The target is a DUF4258 domain-containing protein. Its binding site lies near the N-terminus, where a strand, a helical surface and a loop present a mixture of nonpolar, polar and acidic side chains.

Target sequence: MHFIYRTHAIERMFQRDVNEEDVEHVVKNGEIIESYPDDYPYPSFLVLGYFNKRPLHVVYARDEAENVIVITVYEPTAEKWMEDLKTRRER

The starting design is a helical minibinder of 68 residues: SNQEEKGRIMARIMGLLSTARGNGFEEVIRILEEFRDRFKTTPPTASFLKQMRAALNLTRRVIKRKLQ

Here is the predicted structure of the unmutated complex.
């Protein structure tokens, strides 16, 4: 499994002090909670996992060579997500 | 020392920025300018230097892939 990081993901990882090992652990061991099949150039997925007991959302795609393309990362907030961090809150 | 590493990291930022500018890699330019600005205003603790090295290593891989 080979990971390719988009610039936006690198920026977020720097801002949140998230390293490659944390992201890769979440992609490998987390739960896919949303899918975006119409995303270009490849379908993408939102995964929930944890690093250092902190929740992390990772958006990634798989290309035709089966590389994992890390699009963005962020820590989900209770403002936008229910307590399970998998269900979006209504506005 | 942290001062010697601070100097090496700034040189890395500016070298990568020069390469990105010469090739028109606009998103890379933007994040490198952010890293440069943050580096100038943040005390150079060992933890922060490690964080910056990690970000620059990933950024260099993006540049390398774009050049292939």
């Amino acid at each position: 499994m080979h990971f390719i990081y988009r610039t936006h993901a690198i920026e977020r990882m720097f801002q949140r002090d998230v390293n490659e090992e944390d992201v890769e652990h979440v992609v490998k061991n987390g739960e896919i909670i949303e899918s975006y099949p119409d995303d270009y150039p490849y379908p993408s997925f939102l995964v929930l996992g944890y690093f250092n007991k902190r929740p992390l959302h990772v958006v990634y795609a798989r290309d035709e060579a089966e590389n994992v393309i890390v699009i963005t990362v962020y820590e989900p907030t209770a403002e936008k997500w229910m307590e399970d961090l998998k269900t979006r809150r209504e506005r | 020392s942290n001062q010697e590493e601070k100097g090496r990291i700034m040189a890395r930022i500016m070298g990568l920025l020069s390469t990105a500018r010469g090739n028109g890699f606009e998103e890379v330019i933007r994040i490198l300018e952010e890293f440069r600005d943050r580096f100038k205003t943040t005390p150079p603790t060992a933890s922060f230097l490690k964080q910056m090295r990690a970000a620059l290593n990933l950024t260099r891989r993006v540049i390398k892939r774009k050049l292939q």

All structures and outcomes described here are computed by a structural model and have not been verified by experiment. Each step makes one substitution in the current lead, the best design up to that point, and is compared with it.

Step 1 makes M52Q in the binder's third helix, where the methionine rests against target Phe14. Computed binding goes down sharply. The variant has no reliable binding position, probably because a polar amide is a poor replacement for a hydrophobic side chain beside this ring.

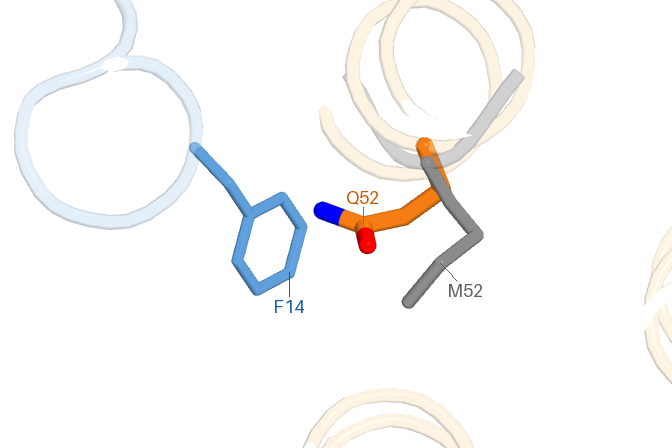
M52Q overlaid on the earlier design's pose, with the old side chain in gray, the new one in orange and target Phe14 in blue. These views use one predicted model apiece and draw its polar contacts as dashes; the text counts only contacts that most of the models share.

Step 2, R38T, replaces an arginine that reaches target Phe14 from the second helix. The substitution is predicted to weaken binding greatly. The model cannot place the variant with confidence, and threonine may be too short to serve as the long arginine does.

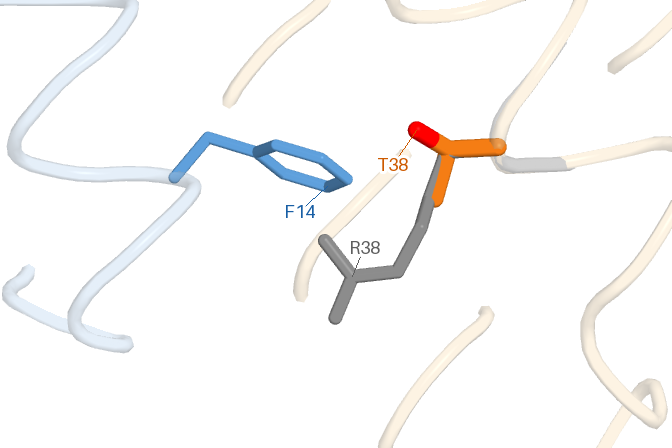
R38T near target Phe14, superimposed on the earlier pose.

In step 3, R65L changes a third-helix arginine that hydrogen-bonds to His2 and lies against Ile4 on the target's strand. The variant underperforms badly in silico. Its placement is uncertain, but leucine cannot form the side-chain hydrogen bond, which may help secure this end of the helix.

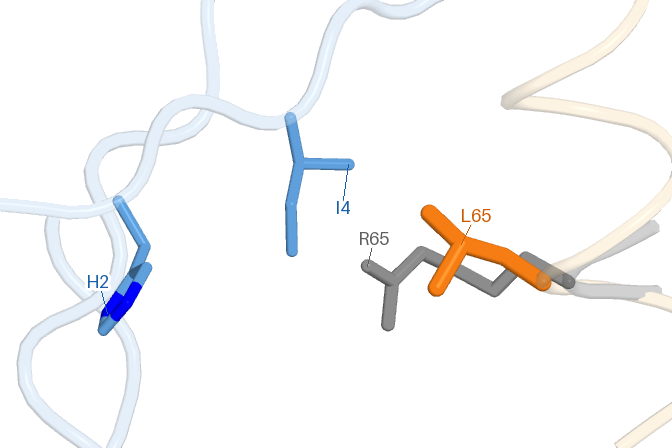
R65L with target His2 and Ile4.

Step 4 introduces F48W at a third-helix phenylalanine touching target Phe14. The result is inferior by the score. No dependable complex emerges; the larger indole may fit poorly where the phenyl ring sits.

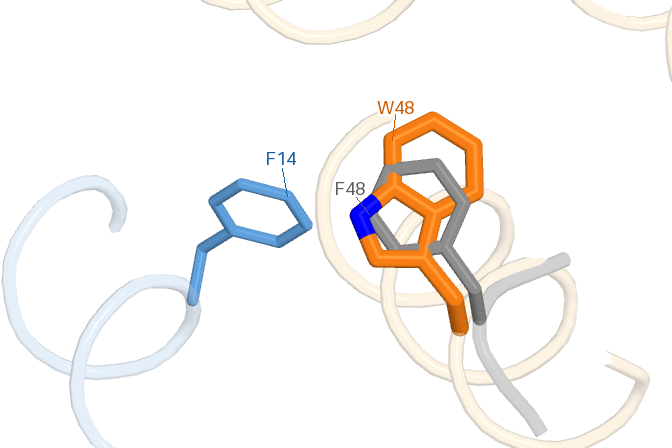
F48W with target Phe14.

Step 5 is R61L, at a third-helix arginine that forms a salt bridge with target Glu20. This variant is expected to be a much weaker binder. Its binding mode is unresolved, and the likely cost is leaving the glutamate without a positive partner.

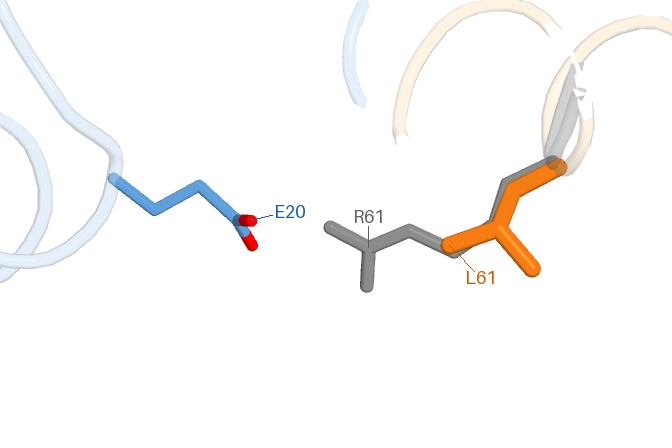
R61L near target Glu20, overlaid on the earlier pose.

Step 6, K50R, exchanges a third-helix lysine that has no consistent contact with the target. Computed binding goes up, and K50R is carried forward in the current lead. The arginine has no consistent partner either, so the contacts do not explain the gain.

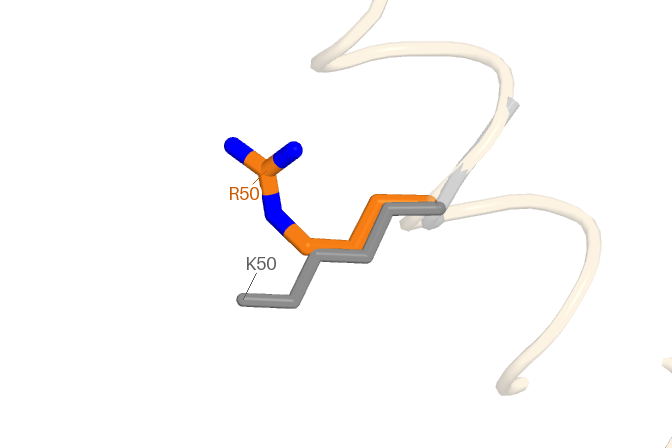
K50R, with no target residue near enough to be shown.

In step 7, A55R replaces a small third-helix residue lying against target Phe14. The variant is far inferior by the score. The model finds no convincing arrangement for it, which suggests that a long, charged side chain does not fit the space around the alanine methyl group.

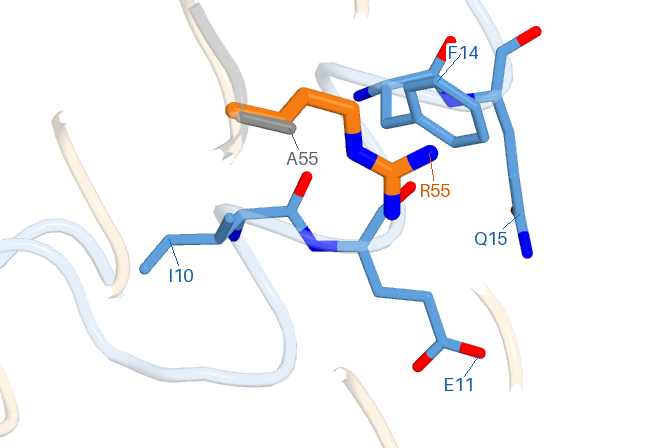
A55R placed on the earlier pose, with target Ile10, Glu11, Phe14 and Gln15.

Step 8 makes F35N in the second helix, where the phenylalanine contacts target Ile10 and Phe14. Computed binding falls steeply. The complex is no longer well defined, presumably because the small, polar asparagine cannot cover these hydrophobic side chains.

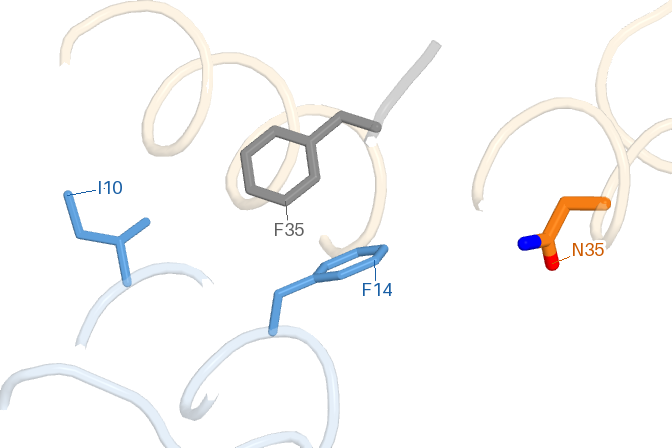
F35N placed on the earlier pose, with target Ile10 and Phe14.

Step 9, R30Y, alters a second-helix arginine that is salt-bridged to target Glu11. The change is predicted to weaken binding substantially. Tyrosine only grazes the glutamate, and loss of the charge pairing is the likely cause.

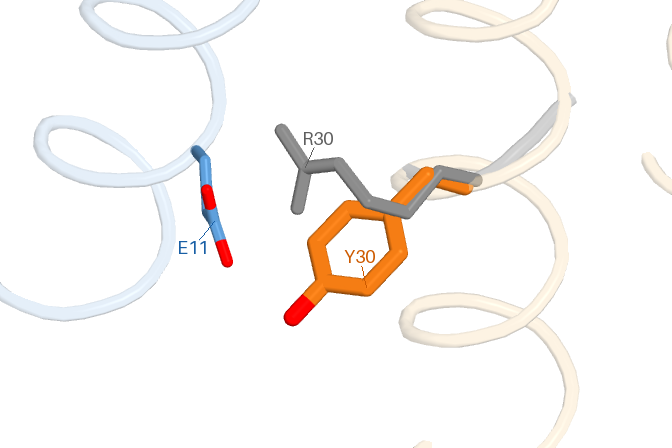
R30Y with target Glu11.

Step 10 introduces I31L at a second-helix isoleucine set against target Thr7 and Glu11. The variant outperforms the current lead by a wide margin in silico and replaces it. Leucine keeps both contacts and also reaches target Ile10, while binder Arg50 gains a salt bridge to Asp17 in the target's loop. The differently shaped side chain may let the binder as a whole seat better.

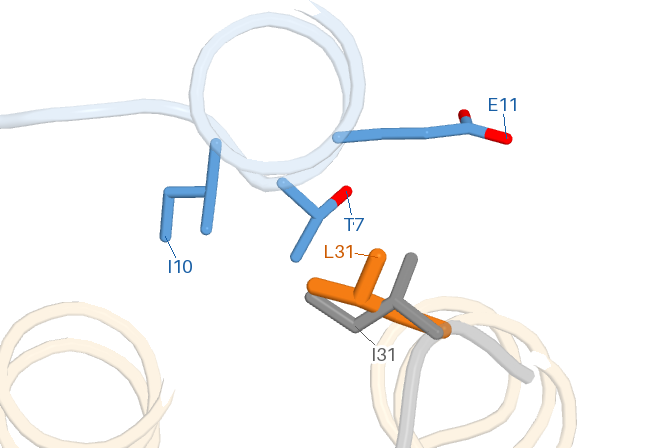
I31L with target Thr7, Ile10 and Glu11.

Step 11, F48E, returns to binder Phe48 and its contact with target Phe14. Computed binding goes down. Glutamate hardly reaches the ring, binder Glu34 no longer lies against target Glu11, and binder Gln51 loses its hydrogen bond to the target backbone. An added negative charge may be unwelcome at a site that already carries several acidic residues.

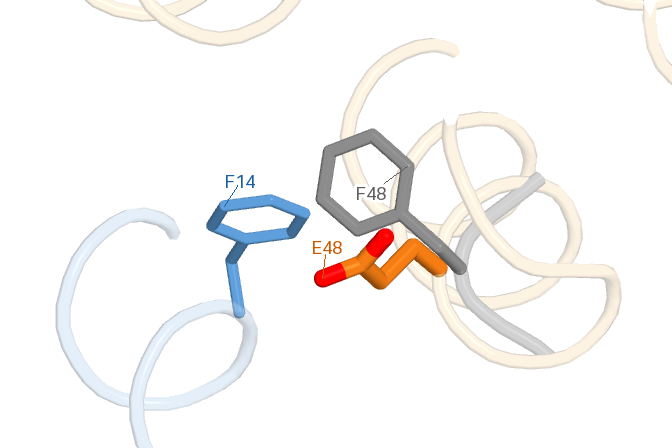
F48E with target Phe14.

In step 12, R38A shortens the second-helix arginine that leans on target Phe14. A much weaker binder is expected. Alanine still touches the ring, but the binder shifts and its Arg50 loses the salt bridge to target Asp17. Together with R38T, this suggests that the long arginine helps set the binder's orientation.

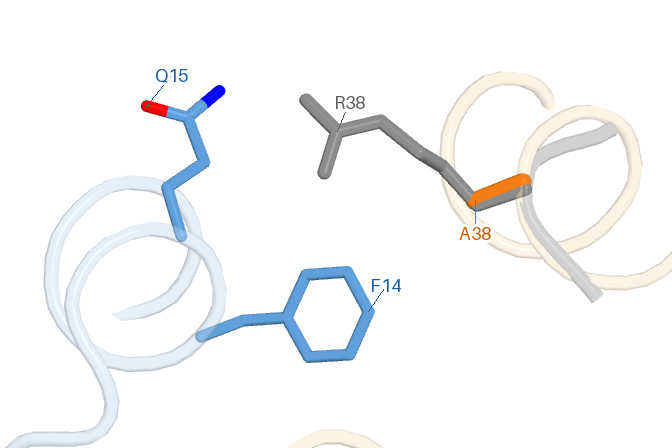
R38A with target Phe14 and Gln15.

Step 13 makes F48R, again replacing the third-helix phenylalanine beside target Phe14. Computed binding is essentially unchanged, and the current lead keeps Phe48. As with F48E, contact with the ring becomes marginal and binder Glu34 stops packing against target Glu11. Close aromatic packing therefore seems dispensable here, and charge may account for the difference between arginine and glutamate.

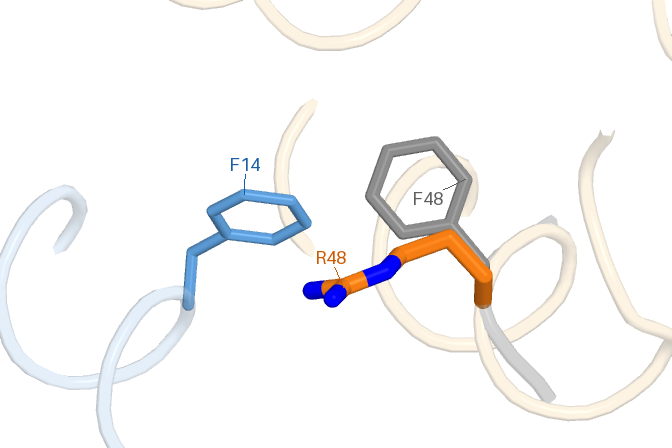
F48R with target Phe14.

Step 14, A55I, revisits the alanine facing target Phe14. The variant strongly underperforms in silico. Isoleucine touches target Ile10, Met13 and Phe14, but binder Glu34 loses its packing with target Glu11 and binder Arg50 its salt bridge with target Asp17. As with A55R, extra bulk probably disturbs the close approach of the helices, even though the new side chain itself touches more of the target.

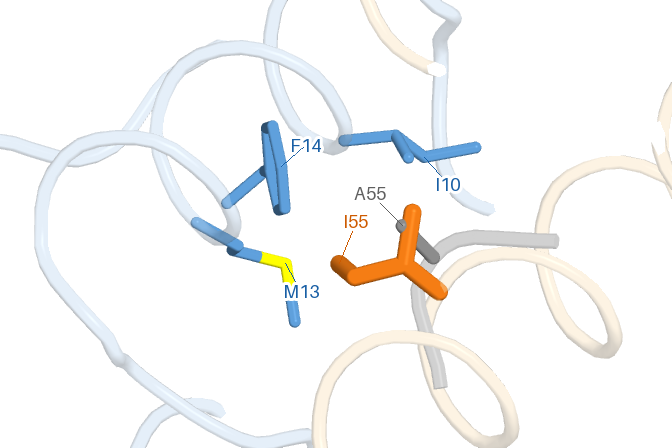
A55I with target Ile10, Met13 and Phe14.

In step 15, Q51H replaces a third-helix glutamine that contacts target Phe14 and Asp17 and hydrogen-bonds to the Phe14 backbone. The two designs are about level by the score, so Gln51 stays. Histidine preserves the packing, but the hydrogen bond and the salt bridge from binder Arg50 to target Asp17 are lost, suggesting that neither is essential.

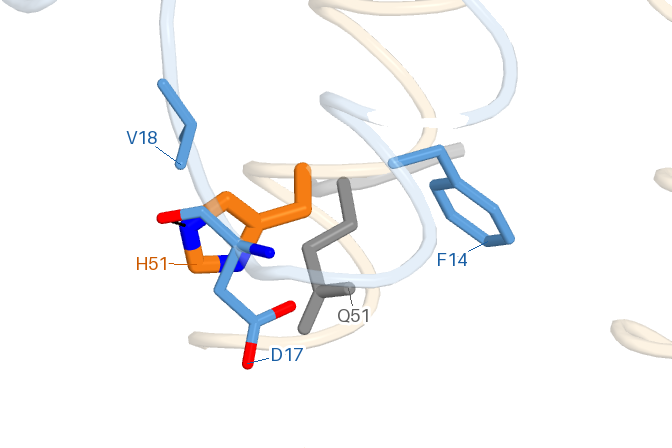
Q51H with target Phe14, Asp17 and Val18.

Step 16 introduces E34Y at a second-helix glutamate that hydrogen-bonds to target Gln15 and lies against the like-charged target Glu11. The substitution is predicted to strengthen binding and joins the current lead. Tyrosine retains the hydrogen bond and packs against target Glu11, Phe14 and Gln15, while binder Phe35 regains a contact with target Ile10 seen in the starting design. Relief of charge repulsion and broader packing probably both contribute.

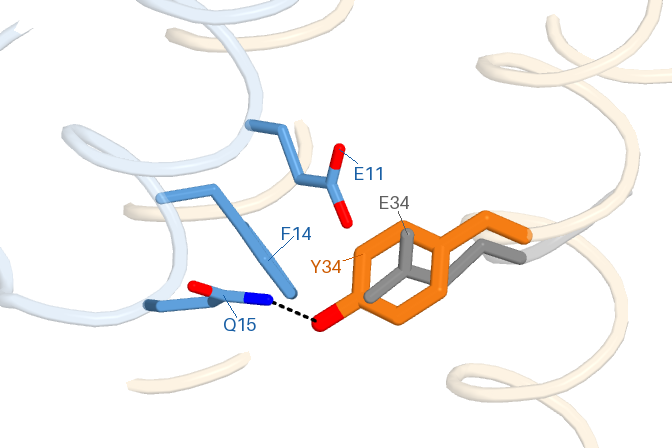
E34Y with target Glu11, Phe14 and Gln15.

Step 17, L31V, changes the leucine that contacts target Thr7, Ile10 and Glu11. The variant performs about equally in silico, and Leu31 is retained. Valine touches only target Thr7 and Glu11, as the original isoleucine does. The Ile10 contact thus appears unnecessary, at least with binder Tyr34 present, and may not be what explains the large gain from I31L.

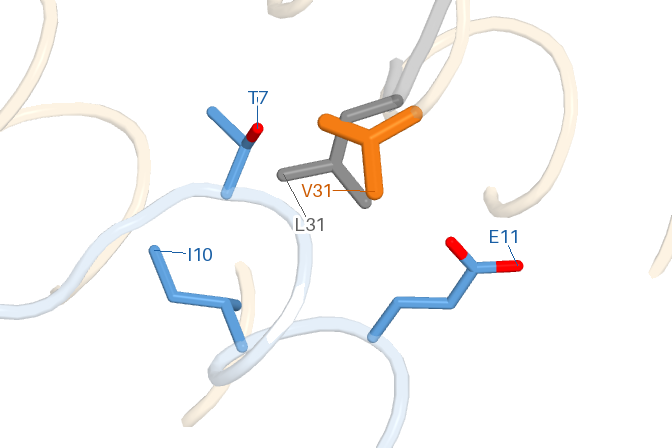
L31V with target Thr7, Ile10 and Glu11.

The best design overall is K50R+I31L+E34Y. Its interface is modelled with confidence, and it is expected to be a much stronger binder than the starting design.

Final sequence: SNQEEKGRIMARIMGLLSTARGNGFEEVIRLLEYFRDRFKTTPPTASFLRQMRAALNLTRRVIKRKLQ

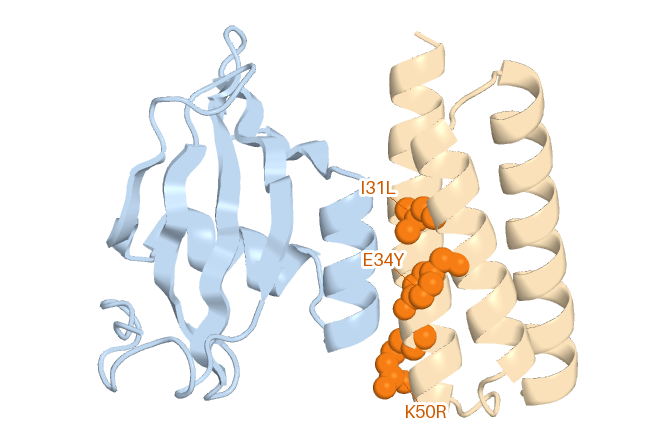
The final complex, with the target in pale blue, the binder in pale orange and the side chains that differ from the start as orange spheres.

The predictions favor a binder that surrounds target Phe14 and covers the neighboring Ile10 with largely nonpolar surfaces from two helices. On the binder, this means hydrophobic Phe35 and Met52, a long Arg38 and a small Ala55. Leu58, which is not varied, extends the patch across target Tyr5, Ile10, Met13 and Glu20. Binder position 31 favors leucine over isoleucine, with valine comparable to leucine alongside Tyr34, and position 34 favors tyrosine over glutamate. There is some freedom at position 48, which accepts phenylalanine or arginine, and at 51, which accepts glutamine or histidine.

Around this core, the predictions favor binder arginines: Arg61 opposite target Glu20, Arg65 against the target's strand, and also Arg30 and Arg50, although these two show no steady contact in the final complex. They disfavor polar amides at binder positions 35 and 52, bulk at 55, short side chains at 38, tryptophan or glutamate at 48, and the uncharged replacements tried at 30, 61 and 65.